# Nanobody substitutions against ribonuclease HI

The target is ribonuclease HI from Enterococcaceae.

Target sequence: MLNVYTDGASAGNPGPSGLGLLITGENIHQQINLPLPDMDNHEAEWVAICYALHYLIKNNDTNQTIILHSDSKTAMQIIQQNQTKKPKFKPYLNFIQAHTDFFPLILFQWIPEKQNKGADSLAKQGLQQAKNCSNQEKLAKSIAFLHEA

Starting nanobody, numbered sequentially like the target: EVQLVESGGGVVQPGGSLRLSCAASGFTISDNSMYWYRQAAGIERELIASINTEGSTFYVDSVKGRFTISRDNSENTMYLQMNSLRAEDTGLYYCAKKENIPLPGPGTYAIRLYWGQGTLVTVSS

Predicted complex (target, then binder):
């Protein structure tokens, strides 16, 4: 069983952004932060969830119980309902719908921000890396996975 | 009671074609995202194609351009048209629906798949 914690951070609307991913299990403790290109906080939250699924699939971790934790009530509700009227979120929802197909069983759990401090700290580290980088083309490499098959 | 029954499997030569059917009961197929998976001997089940409630389709690279997923809402049936079959396409083919299951606890749910029994496709070289 893996507990996967996700968070996004943004310093503007849009602005410098980052994601955090904390993965914990019996003998597993992985901390990941990535700088993101300029986006808003909602987009960063969605990208963090998408990246978590991509990371687990790439590392062949899909055949155990996965619990994905997020403090984004909006994203978790939209994923549960499997629909959104907001065109801005539709591409991320479509990515998630397609990538949950690789998991025989995946659990989603909304958690309050106070219970997501590890992923929040990692997202803020990614955000700081984005602030220290002036090259949006290099930052865009962090989201190249959204366009992969 | 939810049931998924696959049919249309058989033996075919390389380059041949088959059409698989997935008859659904206990739910409306057009209200659900629907899936085709396959399982070769000694390998875990793998997704090959899907169709969502809006009719949008997805295919993995290994079948893209050769396989077509479709549905007939009046017969509550999903299909997989398989063309240009290859030896590596041999396996058990399953249809599935995705289920969203509320669980105890705040904002907690599971996404999992219900499976049919499978239909065997053999591509003999």
């Amino acid at each position: 069983m893996l507990n996967v914690y996700t968070d996004g951070a943004s310093a503007g609307n849009p602005g410098p952004s980052g994601l955090g991913l904390l993965i914990t299990g019996e003998n597993i403790h992985q901390q990941i932060n990535l700088p993101l290109p300029d986006m808003d906080n909602h987009e960063a939250e969605w990208v963090a969830i998408c990246y978590a699924l991509h990371y687990l699939i790439k590392n062949n971790d899909t055949n155990q119980t996965i619990i994905l934790h997020s403090d984004s009530k909006t994203a978790m509700q939209i994923i549960q309902q499997n629909q959104t009227k907001k065109p801005k979120f539709k591409p991320y929802l479509n990515f998630i719908q397609a990538h949950t197909d690789f998991f025989p069983l995946i659990l989603f759990q909304w958690i309050p921000e106070k219970q997501n401090k590890g992923a929040d700290s990692l997202a803020k580290q990614g955000l700081q890396q984005a602030k220290n980088c002036s090259n949006q083309e290099k930052l865009a490499k962090s989201i190249a996975f959204l366009h992969e098959a | 009671e939810v049931q998924l029954v696959e049919s249309g499997g058989g033996v075919v030569q390389p380059g041949g074609s088959l059409r698989l059917s997935c008859a659904a009961s206990g739910f409306t197929i057009s209200d659900n995202s629907m899936y085709w998976y396959r399982q070769a001997a000694g390998i875990e089940r793998e997704l090959i194609a899907s169709i969502n409630t809006e009719g949008s389709t997805f295919y993995v690279d290994s079948v893209k351009g050769r396989f077509t997923i479709s549905r007939d809402n009046s017969e509550n049936t999903m299909y997989l048209q398989m063309n240009s079959l290859r030896a590596e396409d041999t396996g058990l083919y399953y249809c599935a629906k995705k289920e969203n299951i509320p669980l105890p606890g705040p904002g907690t749910y599971a996404i999992r798949l219900y499976w049919g029994q499978g239909t065997l496709v053999t591509v003999s070289s």

All structures and binding effects described here are computed predictions rather than measurements.

## S50D+L103I

With S50D in CDR2 and L103I in CDR3, the modelled interface deteriorates relative to the starting design, our baseline. Originally, S50 only grazes target D101, while L103 rests against target L107. The variant cannot be placed reliably. Repulsion between aspartates is plausible, but this pair does not separate it from the altered shape at 103.

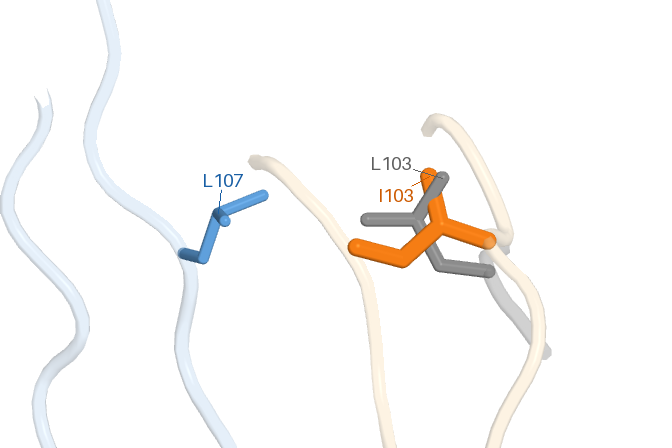
L103I near target L107, with the old side chain gray, the new one orange and target residues blue. These views use one predicted model apiece and draw its polar contacts as dashes; a bond that most other predictions lack is treated as absent in the text.

## L113F

The CDR3 substitution L113F also makes the modelled interface deteriorate. L113 makes only marginal contact with target D101 and P104. A rigid ring may be harder to accommodate there, although no dependable pose is available to check this.

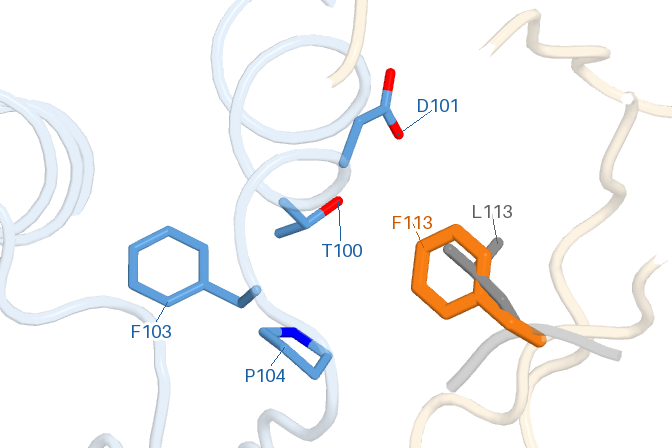
L113F with target T100, D101, F103 and P104.

## R112T

R112T, in CDR3, improves the modelled interface and enters the baseline. Arginine lies against target L105, whereas threonine hydrogen-bonds to the backbone of target P104. A short polar side chain seems to suit the start of this hydrophobic target strand better than a long, charged one.

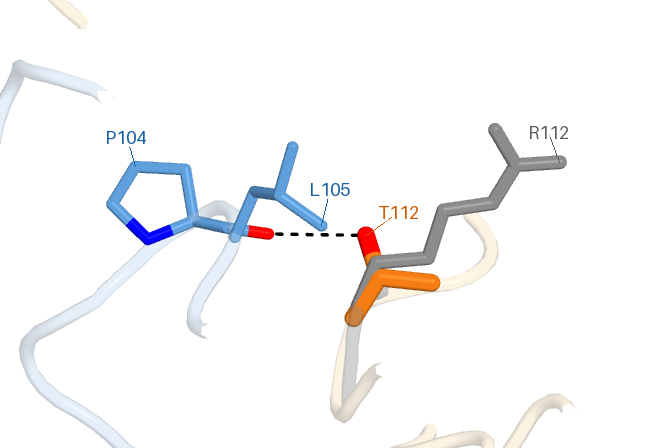
R112T beside target P104 and L105.

## L103I

When L103I is made alone in CDR3, the modelled interface deteriorates. Leucine touches target L107, but isoleucine finds no stable partner, and a new hydrogen bond from binder T108 to target Q109 does not compensate. The two residues are isomers, so shape probably matters: isoleucine branches closer to the backbone.

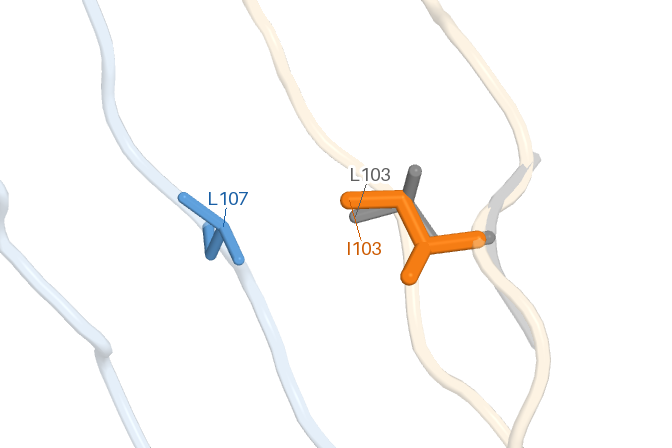
L103I alongside target L107.

## T108I+I111F

The modelled interface deteriorates sharply with the CDR3 pair T108I+I111F. In the baseline, T108 merely brushes target F108 and Q109, while I111 forms a backbone hydrogen bond with target I106 and leans on target F108. No reliable pose emerges. Crowding by the larger ring at 111 is a reasonable suspicion, but neither substitution is isolated.

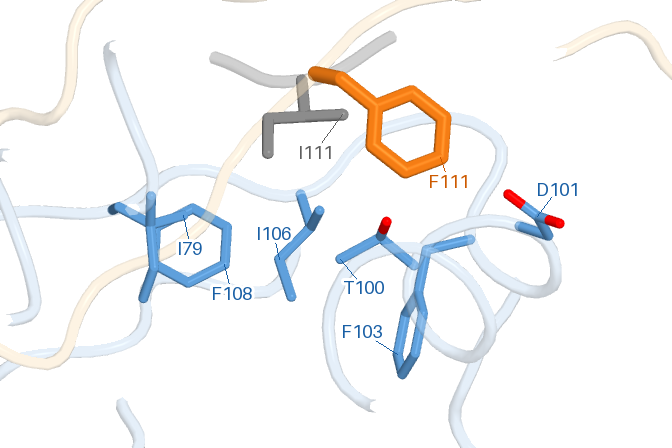
I111F laid onto the baseline pose, with target I79, T100, D101, F103, I106 and F108.

## Y109R

Introducing Y109R into CDR3 causes the modelled interface to deteriorate. Tyrosine nestles among target M76, I79, Q80 and F108 and hydrogen-bonds to the backbones of M76 and Q80. Arginine keeps only the Q80 contact and the main-chain bond to F108, suggesting that a charged group serves this largely nonpolar patch poorly. Elsewhere, binder N100 and G107 lose contacts while P106 and L113 gain them.

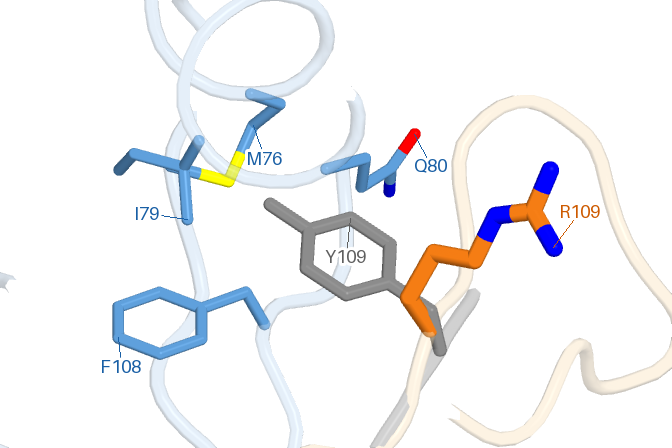
Y109R among target M76, I79, Q80 and F108.

## I111Q

I111Q, in CDR3, brings a large deterioration of the modelled interface. Isoleucine pairs its backbone with target I106 and sets its side chain against target F108; with glutamine, the nanobody's placement becomes uncertain. Glutamine could form the same backbone bond, so the likely cost is putting a polar amide in hydrophobic surroundings.

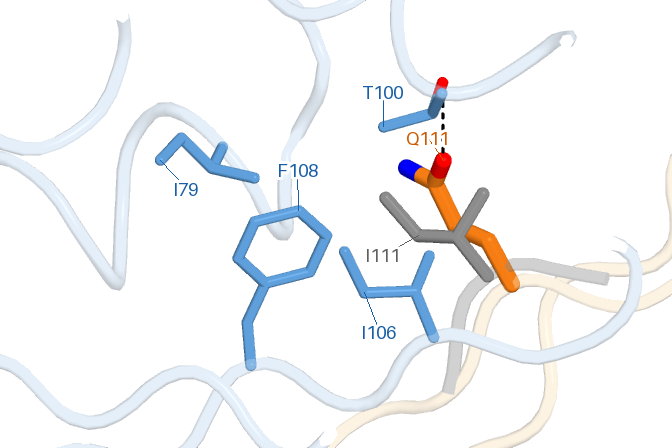
I111Q with target I79, T100, I106 and F108.

## L103W

Under L103W, in CDR3, the modelled interface deteriorates. Tryptophan offers more surface than the leucine that meets target L107, but extra surface helps only if it fits. The indole may be too bulky, though the predicted complex is too uncertain to show this.

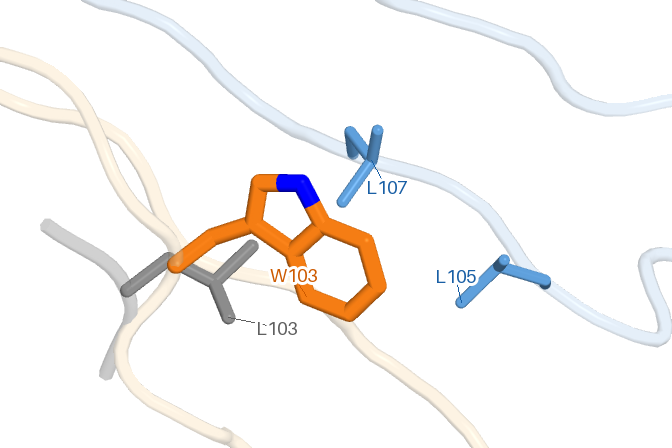
L103W near target L105 and L107.

## L103I+Y109P

Combining L103I+Y109P in CDR3 makes the modelled interface deteriorate severely, leaving no trustworthy pose. L103I alone already forfeits the contact with target L107. Proline additionally removes the tyrosine ring and the backbone NH at 109, which could disrupt main-chain pairing with target F108. Its effect is seen only in this combination.

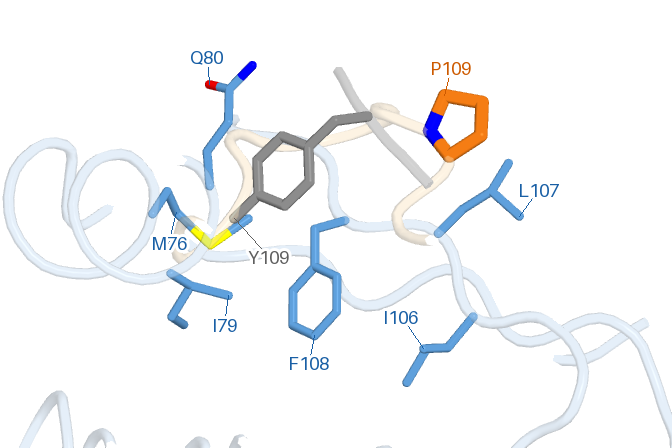
Y109P laid onto the baseline pose, with target M76, I79, Q80, I106, L107 and F108.

## L103H

The modelled interface deteriorates with the CDR3 substitution L103H. A polar ring replaces the leucine beside target L107, and its contacts cannot be assigned with confidence. Taken with isoleucine and tryptophan, histidine suggests that this position prefers leucine's particular combination of shape and hydrophobicity.

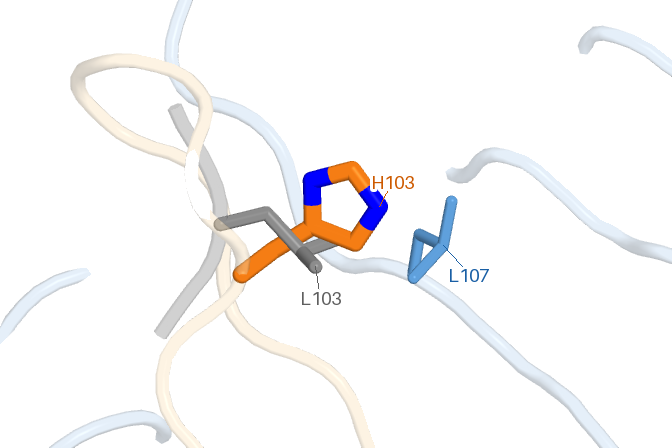
L103H next to target L107.

## Y109L+A110M

With Y109L+A110M in CDR3, the modelled interface improves greatly, and both substitutions join R112T in the baseline. L109 gives up tyrosine's side-chain hydrogen bonds but still touches target I79 and Q80 and retains the backbone bond to target F108. M110 reaches target L105, whereas alanine contacts target L107.

The neighbors adjust too. Binder P106, T108 and I111 gain contacts with target W110, Q80 and I106, respectively, while binder Y37 and N100 lose hydrogen bonds. Aliphatic side chains may seat the loop better along the target strand, but the credit belongs to the pair.

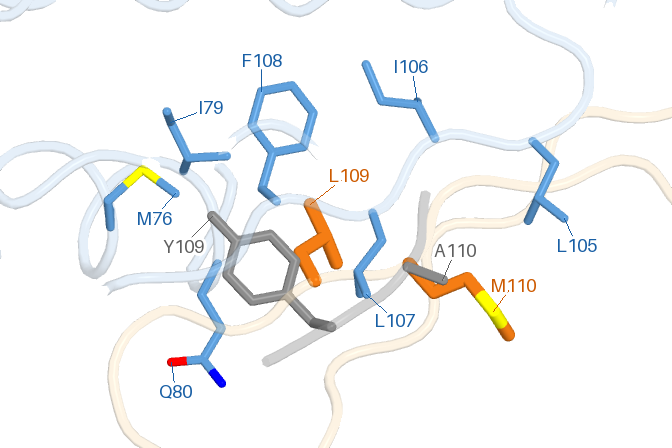
Y109L+A110M with target M76, I79, Q80, L105, I106, L107 and F108.

## Y35I

Y35I, in CDR1, leads the modelled interface to deteriorate. Isoleucine still touches target D101 but cannot supply tyrosine's hydrogen bond, and the pose shifts. Binder Y37, E44 and S50 gain hydrogen bonds, while K98, G107 and T108 lose theirs to target Q97, W110 and Q80, respectively. The cost may lie in this displacement of CDR3.

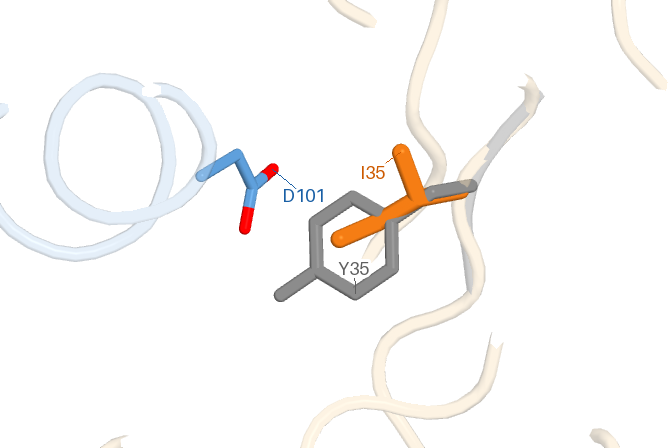
Y35I near target D101, with the old binder laid onto the new pose.

## P106G+L113D

A steep deterioration of the modelled interface follows P106G+L113D in CDR3. In the baseline, P106 sits against target W110, and L113 both touches target P104 and bonds to its backbone. The variant has no convincing placement. Glycine may loosen the loop and aspartate may suit a nonpolar neighbor poorly, but their shares are unknown.

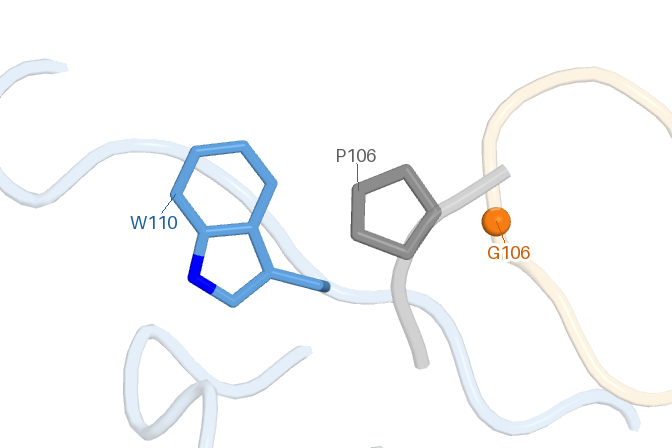
P106G beside target W110.

## Y35R

When CDR1 carries Y35R, the modelled interface deteriorates. Arginine replaces tyrosine's hydrogen bond to target D101 with a salt bridge and also bonds to the backbones of target T100 and D101. However, binder T112 and L113 lose their hydrogen bonds to target P104. Attractive local chemistry can apparently be outweighed by disruption elsewhere.

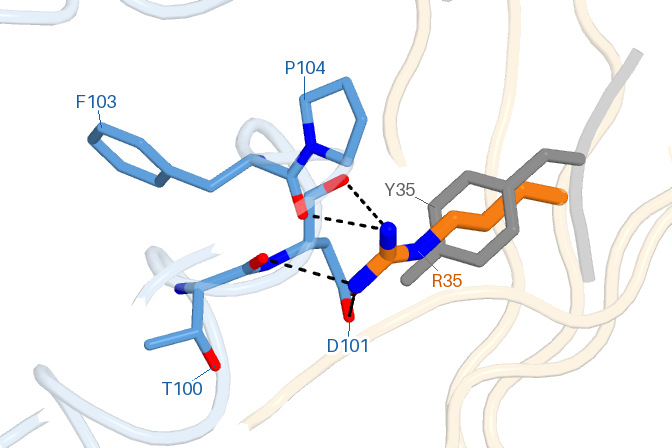
Y35R with target T100, D101, F103 and P104.

## T112F

The modelled interface deteriorates on making T112F in CDR3. Phenylalanine trades threonine's hydrogen bond to the target P104 backbone for contact with target L105, much like the original arginine. New contacts from framework residues Y37, E44 and L47 do not offset this, supporting a preference for a small polar residue at 112.

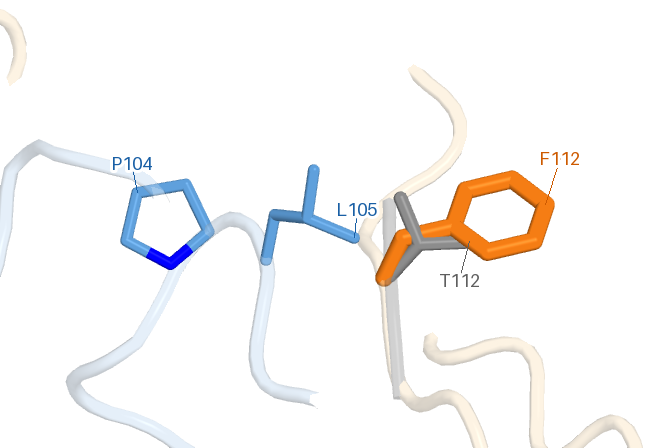
T112F beside target P104 and L105.

## G105E

G105E, in CDR3, improves the modelled interface and is carried forward. Both residues hydrogen-bond to target Q80 through their backbone. Meanwhile, binder P106 loses contact with target W110, and T112 loses its bond to target P104. The contacts therefore do not explain the gain; reduced loop flexibility on replacing glycine is one possibility.

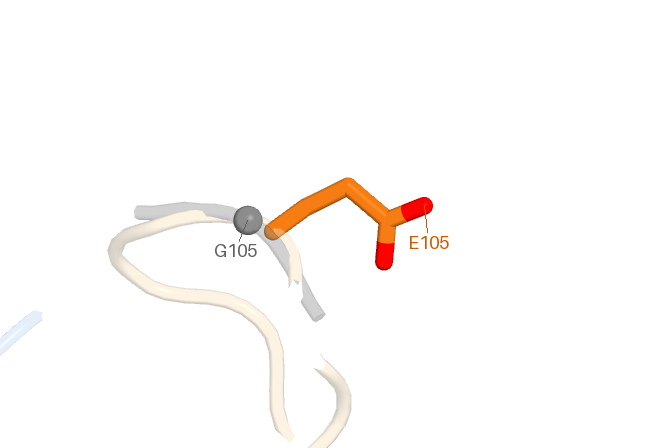
G105E, with no target residue close enough to be drawn.

## M110V+I111L

With M110V+I111L in CDR3, the modelled interface deteriorates markedly. Position 110 switches from target L105 to L107, the partner of the original alanine. L111 preserves isoleucine's contacts with target T100, I106 and F108, but binder K98 no longer rests against T100. Shorter reach at 110, altered branching at 111, or both could be responsible.

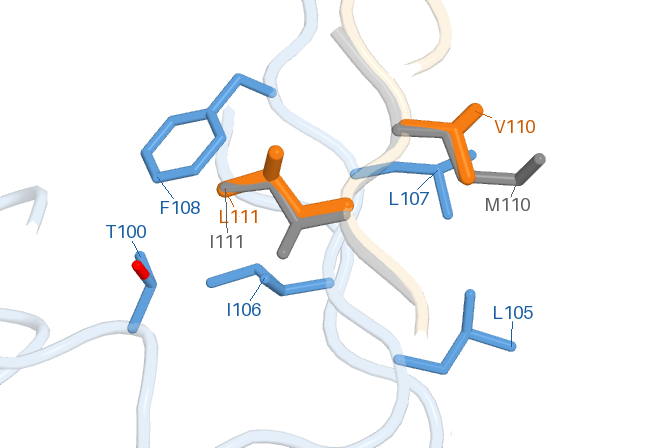
M110V+I111L with target T100, L105, I106, L107 and F108.

## Y35H

The modelled interface improves with Y35H in CDR1, and the baseline takes this substitution. Histidine stays against target D101 without tyrosine's hydrogen bond, so that bond appears dispensable. Given the isoleucine and arginine results, a compact polar ring may fit best, although the contacts alone do not account for the improvement.

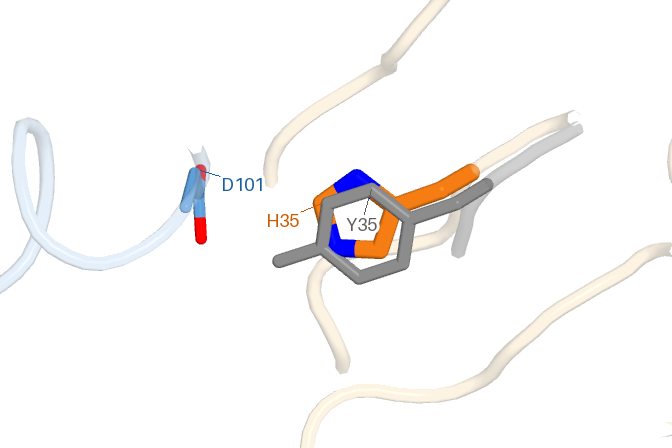
Y35H next to target D101.

## Y35H+G105E+Y109L+A110M+R112T

The best design overall combines these substitutions. Its modelled interface improves greatly on the starting one and is predicted with confidence.

Final sequence: EVQLVESGGGVVQPGGSLRLSCAASGFTISDNSMHWYRQAAGIERELIASINTEGSTFYVDSVKGRFTISRDNSENTMYLQMNSLRAEDTGLYYCAKKENIPLPEPGTLMITLYWGQGTLVTVSS

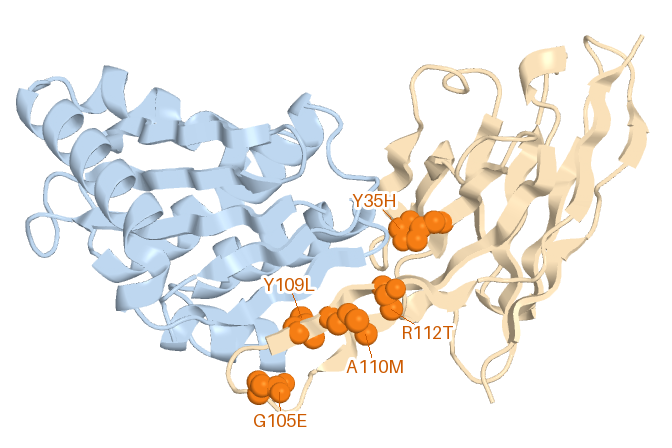
The final complex, with the target pale blue, the binder pale orange and side chains that differ from the start as orange spheres.

## What this target wants from a binder

The predictions favor a CDR3 that runs along the target strand from L105 to W110. Binder G107, L109 and I111 pair their backbones with target W110, F108 and I106, while the preceding stretch of loop offers backbone hydrogen bonds to target Q80.

The preferred side chains are mostly aliphatic: L109 against target I79 and Q80 together with M110 against target L105, I111 against target T100, I106 and F108, and leucines at 103 and 113. Small, polar threonine suits 112, and glutamate outperforms glycine at 105.

Around target D101, the models favor polar partners: a salt bridge from binder K98, a hydrogen bond from S33 and histidine's ring at 35. Binder L47 and F58 cover neighboring target F102.

The predictions argue against glutamine at 111, arginine at 109, large residues at 112, isoleucine or arginine at 35, and the tested replacements for either leucine at 103 or 113. Proline at 109 and even conservative changes across 110 and 111 also warrant caution, though that evidence comes from paired substitutions.